# Shaping a minibinder for the surface of YtxJ

How do you cover a surface where oily side chains sit among histidines, hydroxyl groups and charges? Hiding nonpolar groups from water is usually favorable, but a polar group that loses its water needs a new partner. This site on YtxJ, a bacillithiol system redox-active protein from Bacillales, poses both problems to an 89-residue minibinder.

Target sequence: MVNRISTIQQFDELLSSNEKFIFLKHSTTCPISHAAYTEFLAFDSAYENIPLYYLQVQDDRELSNYIADKTSIKHESPQLFIFENGKAVFNTSHFSIKKDSIENAFLNK

Starting binder: SREEFERYKRLYLELVKEIAKLNKEIQKLKPKSEELKKEVEDIKTATAYLVGADIDWSKVALEDMKEFYEQPLEAVRMQKNLLEKLKNQ

Modelled complex:
């Protein structure tokens, strides 16, 4: 199930209530982000019990900037994170966002 | 400004042309390893998305153009690195 997170409050609640989760910065205007989103949805289809979360960079700019500030990780779009215990433990972007990469990072940890 | 936006747009489109050119060079070389095969396939897929895109530029804000430009720039860097690996395999 794919869940949109639009506000800093929603994101902070997600960090505090979830031990480990996958989060995507998605851009609807960029072809590379479309390719990454397709991989993201392929992961969701293969692992229906693992909830996925995303923002839309253009609409959710404040949250997007907050995440970059909070993690000290340079903003990129598309950009995929795995958060564990309130910290970014994996980050990849652009063409590196693949179903297999998500599987390896999330399931093999 | 609008002039600044149009400059980034031109640079973006110029990079997409370079991506198409570099992909043609990459596809002429046969990868000898499974790792290189995967890199070549990944670049082919990324090229198809970038070259085939029908971008609605009216929906791209100026503040996003720097970010937007970096994507094809990264693709060119990846292609040049892969081409070097293929020539030296």
């Amino acid at each position: 199930m794919v869940n949109r997170i639009s506000t800093i409050q929603q994101f902070d609640e997600l960090l505090s209530s979830n031990e480990k989760f996958i989060f995507l910065k998605h851009s609807t205007t960029c072809p590379i982000s479309h390719a990454a989103y397709t991989e993201f949805l392929a992961f969701d289809s293969a692992y229906e019990n693992i909830p996925l979360y995303y923002l839309q960079v253009q609409d959710d700019r404040e949250l997007s900037n907050y995440i970059a500030d909070k993690t000290s990780i340079k903003h990129e779009s598309p950009q995929l994170f795995i958060f564990e215990n309130g910290k970014a433990v994996f980050n990849t972007s652009h063409f590196s966002i693949k179903k297999d990469s998500i599987e390896n990072a999330f399931l093999n940890k | 400004s609008r002039e600044e936006f149009e400059r980034y747009k031109r640079l973006y489109l110029e990079l997409v042309k370079e991506i198409a050119k570099l992909n043609k060079e990459i596809q002429k070389l046969k990868p000898k390893s499974e790792e290189l095969k995967k890199e070549v396939e990944d670049i082919k897929t990324a090229t198809a998305y970038l070259v085939g895109a029908d971008i609605d530029w009216s929906k791209v804000a100026l503040e996003d153009m720097k970010e937007f430009y970096e994507q094809p720039l990264e693709a060119v860097r990846m292609q040049k690195n892969l081409l070097e690996k293929l020539k030296n395999q």

Each candidate makes one or more swaps in the working design, the best binder so far. Every structure and every shift in binding here comes from computation, not experiment.

## 1. E70→W

Binder E70, on helix 3, only grazes target K74. With tryptophan there, predicted affinity decreases. The model finds no reliable bound arrangement, so contacts cannot explain the loss, and E70 stays.

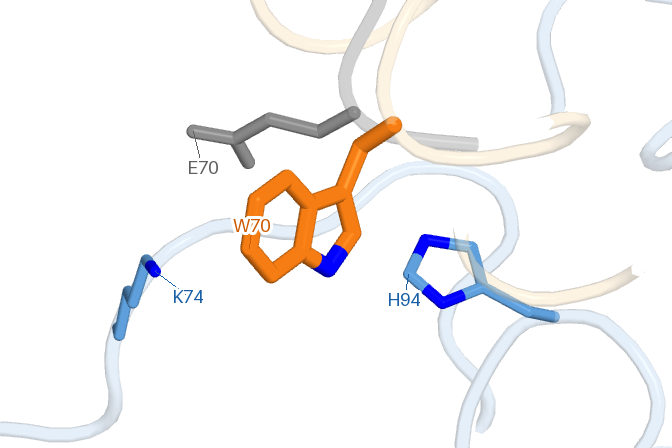
E70→W beside target K74 and H94, with the old side chain in gray, the new one in orange and target residues in blue. These views use one predicted model apiece and draw its polar contacts as dashes; the text follows the consensus of the predictions, so the two can differ.

## 2. D42→E

On helix 2, binder D42 forms a salt bridge with target K98. Lengthening it to glutamate leaves predicted binding about the same. E42 hardly reaches the lysine, suggesting that this bridge contributes little. The working design keeps D42.

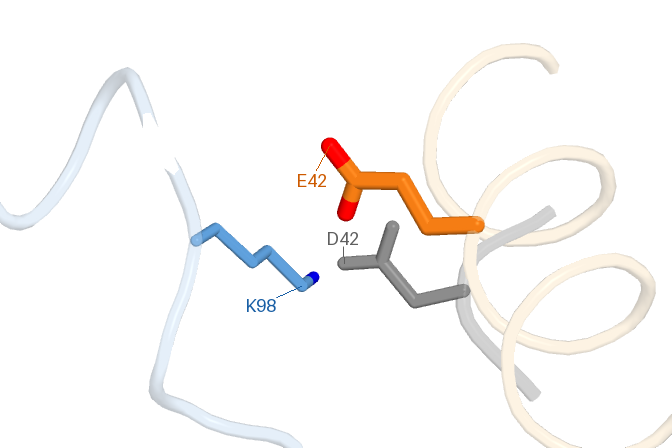
D42→E next to target K98.

## 3. A46→Y + A61→L + Q71→I

Binder A46, on helix 2, rests against target F95, while loop residue A61 has no lasting contact. Q71, on helix 3, lies against target C30 and I32 and hydrogen-bonds to the backbone of S77.

This candidate is predicted to bind far more tightly and becomes the working design. Y46 covers target I32, A35 and F95 and hydrogen-bonds to the F95 backbone. I71 meets target I32, H94 and F95, while L61 just brushes target R61. Fuller burial of the nonpolar patch probably outweighs the lost bond, though no single swap can take the credit.

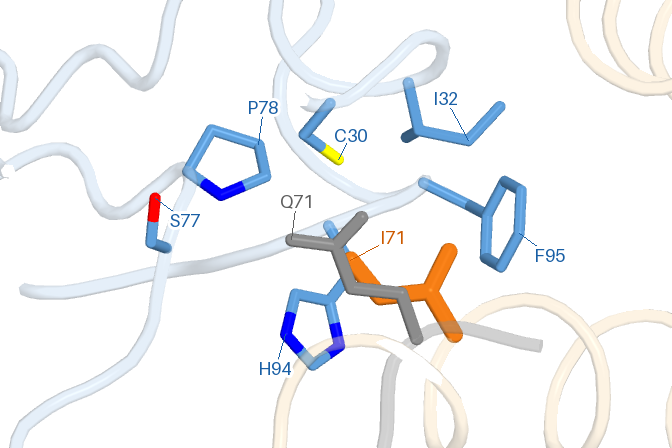
Q71→I among target C30, I32, S77, P78, H94 and F95.

## 4. L50→M + L61→R + E63→D

Binder L50, on helix 2, sits against target P31 and I32. L61 skims target R61, with which E63 on helix 3 forms a salt bridge.

The trio is much less likely to bind, by the model, and yields no dependable complex. The new arginine might repel target R61, or the shorter acid might fall short of it, but the three effects cannot be separated. All are dropped.

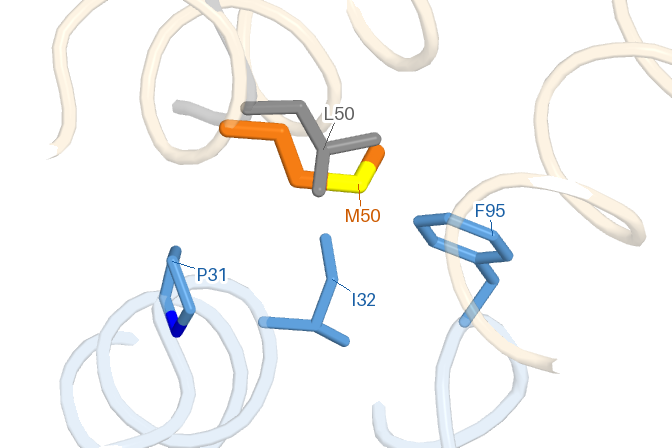
L50→M near target P31, I32 and F95.

## 5. L50→F

Here the leucine contacting target P31 and I32 changes alone. Predicted affinity decreases sharply, so L50 stays. F50 keeps both partners and reaches target F95, but binder I71 loses its own contact with F95. The ring may crowd the existing packing, despite new contacts from binder Y46, Y49 and E67.

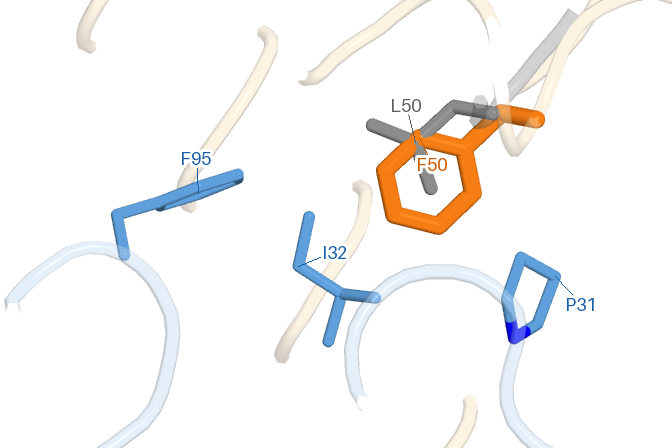
L50→F with target P31, I32 and F95.

## 6. K59→T

Binder K59, in the loop between helices 2 and 3, has only glancing contact with target T29. The threonine version is predicted to bind more weakly and is set aside. T59 makes the same faint contact, leaving the loss unexplained.

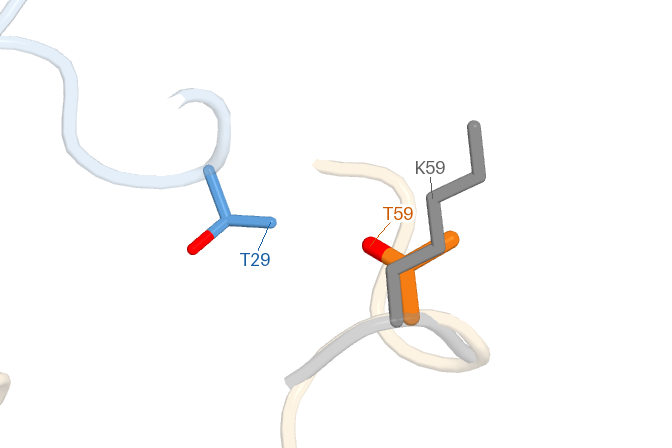
K59→T alongside target T29.

## 7. F68→H

On helix 3, binder F68 leans on target T29 and C30. Histidine is predicted to strengthen binding, and it joins the working design.

H68 retains that packing and hydrogen-bonds to both the side chain and backbone of T29, while binder Y46 gains contact with target K98. A polar ring probably suits this loop because it can satisfy groups that phenylalanine merely covers.

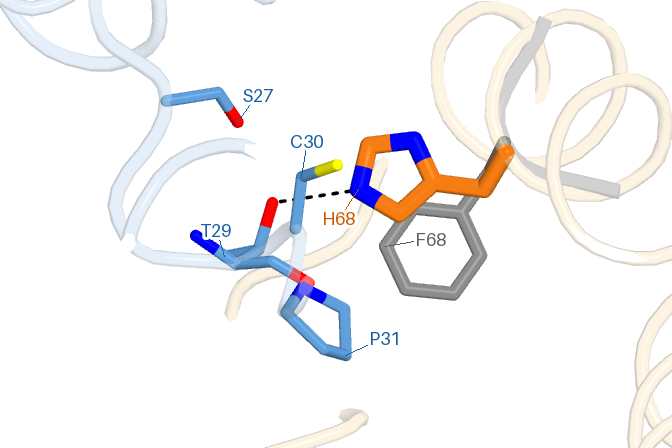
F68→H beside target S27, T29, C30 and P31.

## 8. Y49→S

Binder Y49, on helix 2, lies across target H34 and A35 and hydrogen-bonds to T38. With serine, the candidate is predicted to bind far more weakly, and its placement becomes uncertain. Serine keeps a hydroxyl but presumably lacks the reach and surface of the ring. Y49 is retained.

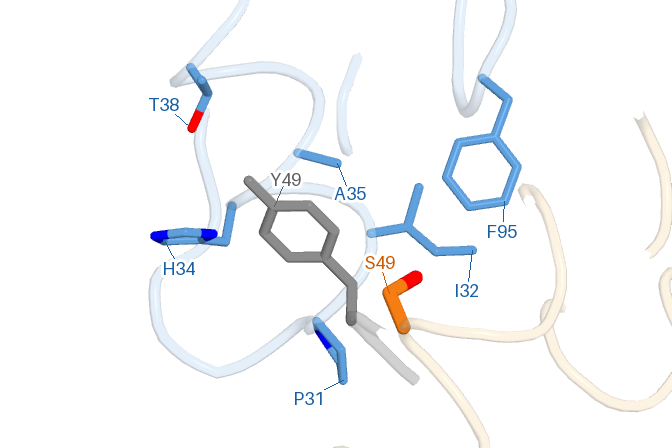
Y49→S facing target residues including H34, A35 and T38.

## 9. E74→Y

From helix 3, binder E74 hydrogen-bonds to target H94 and touches F95. The swap is predicted to weaken binding greatly and is discarded. Y74 still meets F95 but has no bond to H94. Either that loss or the added bulk could be responsible.

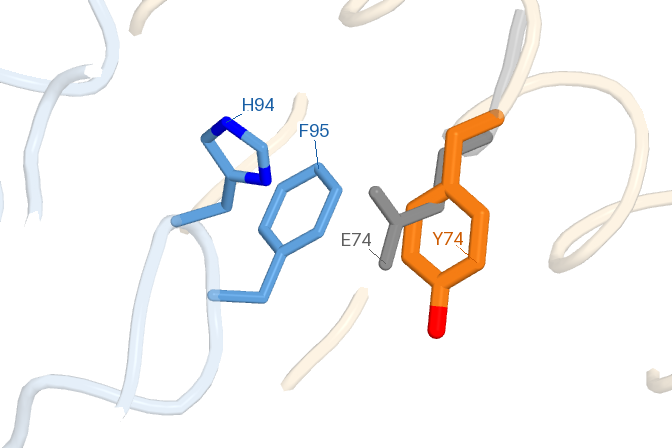
E74→Y near target H94 and F95.

## 10. A53→M

Binder loop residue A53 nestles against target P31. Methionine makes the design much less likely to bind, by the model. M53 reaches target H34 as well as P31, yet binder E74 loses its hydrogen bond to target H94. The longer side chain may nudge the binder out of position, and alanine stays.

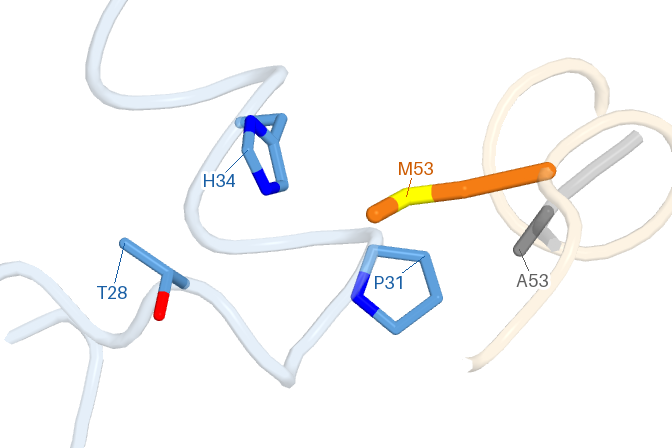
A53→M with target T28, P31 and H34.

## 11. A75→M

Binder A75, on helix 3, touches target F95. Predicted affinity increases with methionine, which is carried forward. The partner is still F95, but a long, flexible nonpolar chain can probably cover more of its ring than a methyl group can.

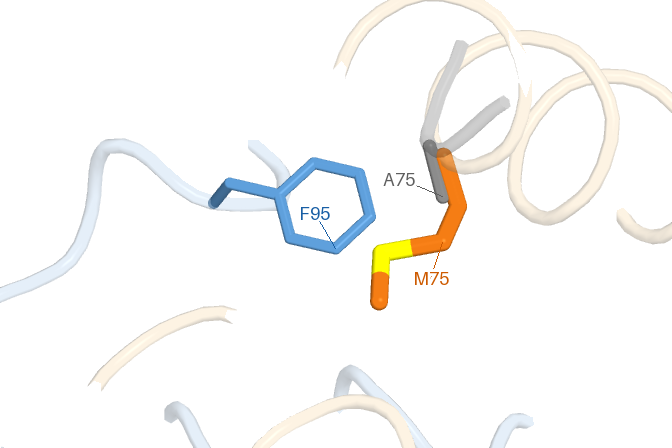
A75→M against target F95.

## 12. Y46→A + H68→N + R77→Q

Binder Y46 spans target I32, A35 and F95 and bonds to the F95 backbone. H68 contacts target T29 and C30, hydrogen-bonding to T29, while R77 on helix 3 has no regular partner.

Together the swaps are predicted to weaken binding severely, leaving no trustworthy bound structure. Removing the tyrosine's broad contact is a plausible cause, although this candidate does not isolate it. None is kept.

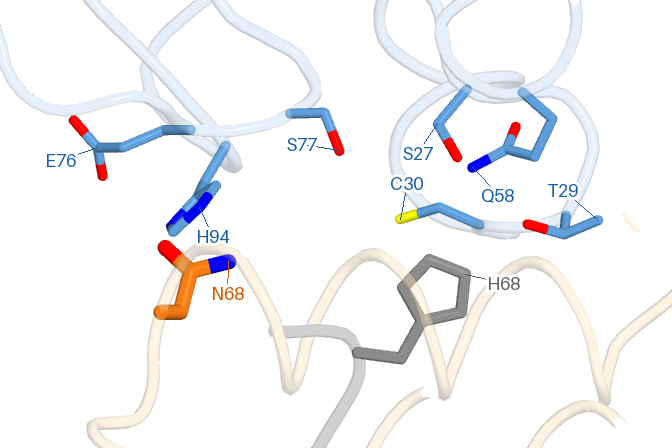
H68→N, with the variant overlaid on the earlier design's pose, near target residues including S27, T29 and C30.

## 13. P72→A

Binder P72 lies within helix 3 and makes no consistent target contact. The alanine version is predicted to bind more tightly and becomes the working design.

A72 has no steady contact either, but binder E67 trades a hydrogen bond to target H75 for one to H94. Proline lacks the backbone NH that helices use for hydrogen bonding, so replacing it may let this helix settle more favorably.

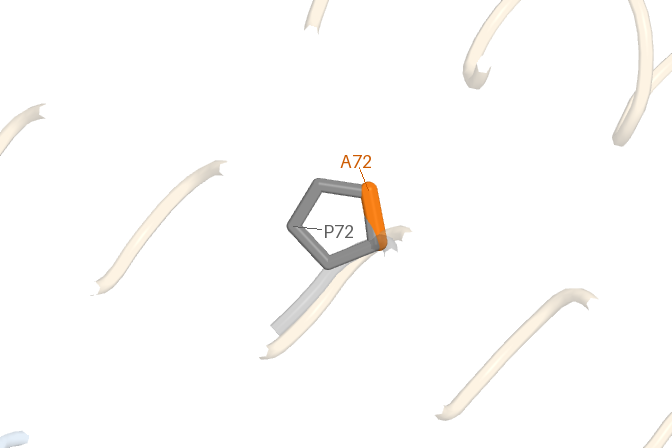
P72→A, with no target residue near enough to draw.

## 14. E63→W + H68→V + I71→W

Binder E63 pairs with the charge of target R61, H68 bonds to target T29 and touches C30, and I71 fits against target I32, H94 and F95. Predicted affinity decreases steeply, and the working design stands.

W63 lies on target R61 and H75, V68 loses steady contact, and W71 meets target C30 and I32. Hydrogen bonds rearrange too: binder Y46 switches from the target's F95 backbone to K98, D64 gains target Q58, and E67 loses target S77 and H94. This suggests a disturbed fit, with no one swap clearly to blame.

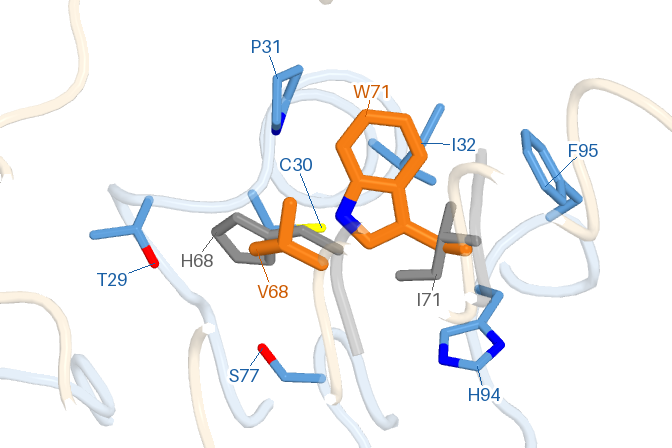
I71→W and H68→V amid target residues including T29, C30, I32, H94 and F95.

## 15. H68→N

Binder H68 rests on target T29 and C30, bonding to the side chain and backbone of T29. With asparagine alone, predicted affinity is essentially unchanged, so H68 stays.

N68 keeps the backbone bond, and binder I55 gains contact with T29. A smaller polar residue apparently suffices, which points toward the other swaps, or the combination, as the trouble in candidate 12.

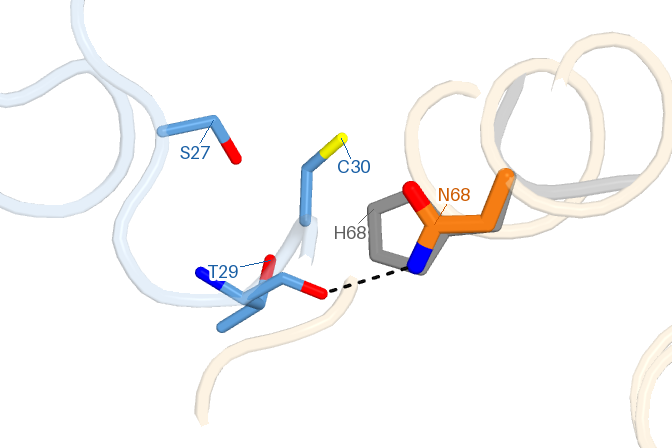
H68→N beside target S27, T29 and C30.

## 16. E63→S

Binder E63 forms a salt bridge with target R61. The serine candidate is about as likely to bind, by the model, and is not adopted. S63 scarcely contacts the arginine, so the bridge seems dispensable, perhaps because binder D64 also pairs with it.

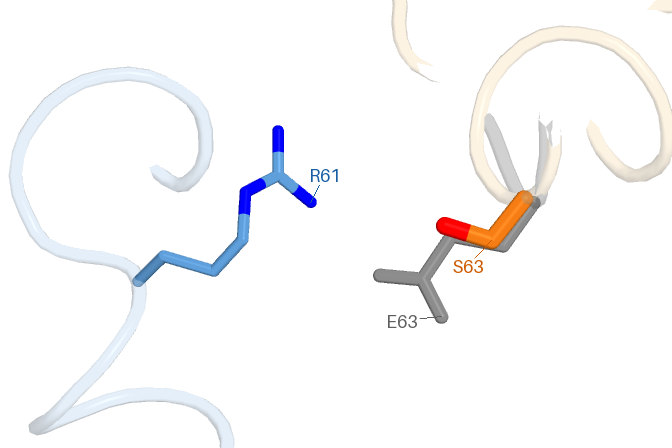
E63→S next to target R61.

## 17. K59→H

In the working design, binder K59 now rests on target Q58. Histidine makes no appreciable difference to predicted binding, and lysine remains. H59 only skims target T29 and Q58. The contacts do not explain why histidine is tolerated when threonine, in an earlier design, is not.

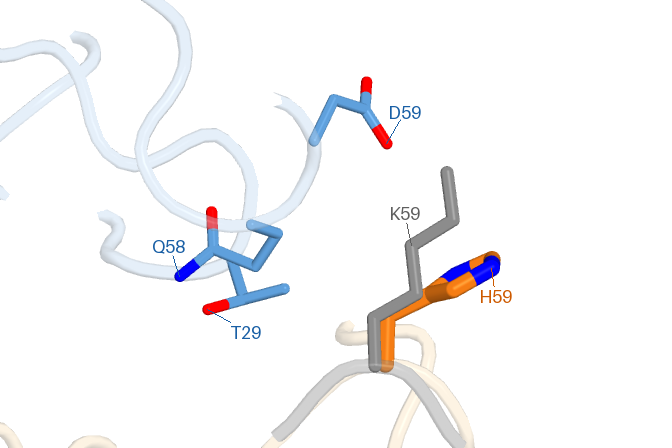
K59→H near target T29, Q58 and D59.

## 18. L50→V

Binder L50 contacts target P31 and I32. The valine version is predicted to bind about as tightly, so leucine is kept. V50 touches only I32. Set beside the phenylalanine result, this suggests that the position tolerates shrinking better than added bulk.

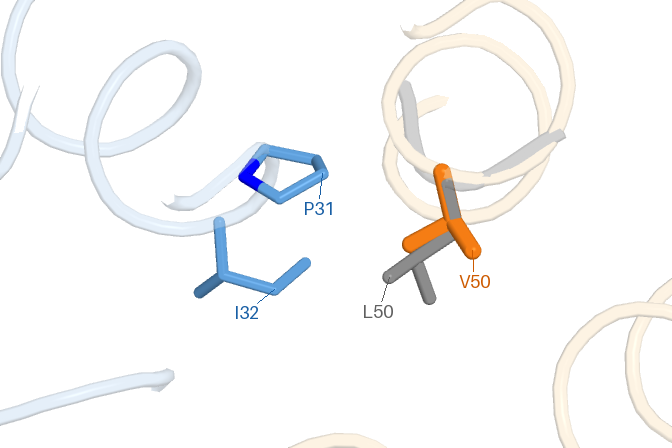
L50→V with target P31 and I32.

## What YtxJ wants from a binder

The best design is candidate 13, carrying A46→Y + A61→L + F68→H + Q71→I + P72→A + A75→M. It is predicted to bind far more tightly than the start, with a confidently modelled interface.

Final binder: SREEFERYKRLYLELVKEIAKLNKEIQKLKPKSEELKKEVEDIKTYTAYLVGADIDWSKVLLEDMKEHYEIALEMVRMQKNLLEKLKNQ

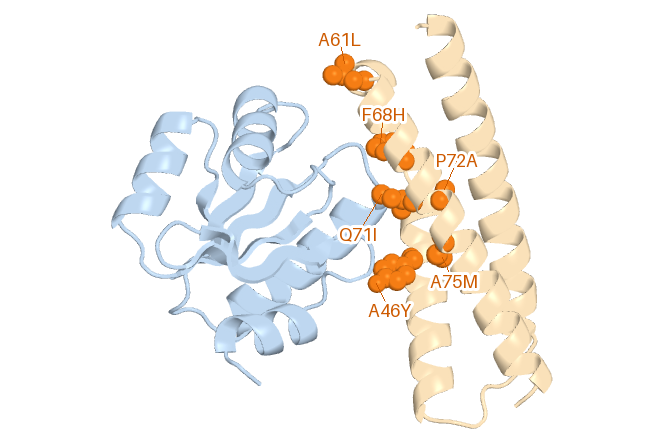
The final complex, with the target in pale blue, the binder in pale orange and side chains that differ from the start as orange spheres.

The predictions favor well-fitted nonpolar cover over target P31, I32 and F95. On the binder, that means tyrosine at 49, methionine at 75, and tyrosine at 46 with isoleucine at 71, although those last two are only ever changed alongside other swaps. Leucine or valine suits 50, and a small alanine suits 53.

Beside this core, they favor histidine or asparagine at binder position 68 to hydrogen-bond with target T29, and alanine over proline at 72. The salt bridges from binder D42 and E63 each appear to matter little.

The predictions argue against reducing binder Y49 to serine, placing threonine at 59, or adding bulk at 50, 53, 70 or 74. On this surface, a larger side chain seems to help only where there is room for it.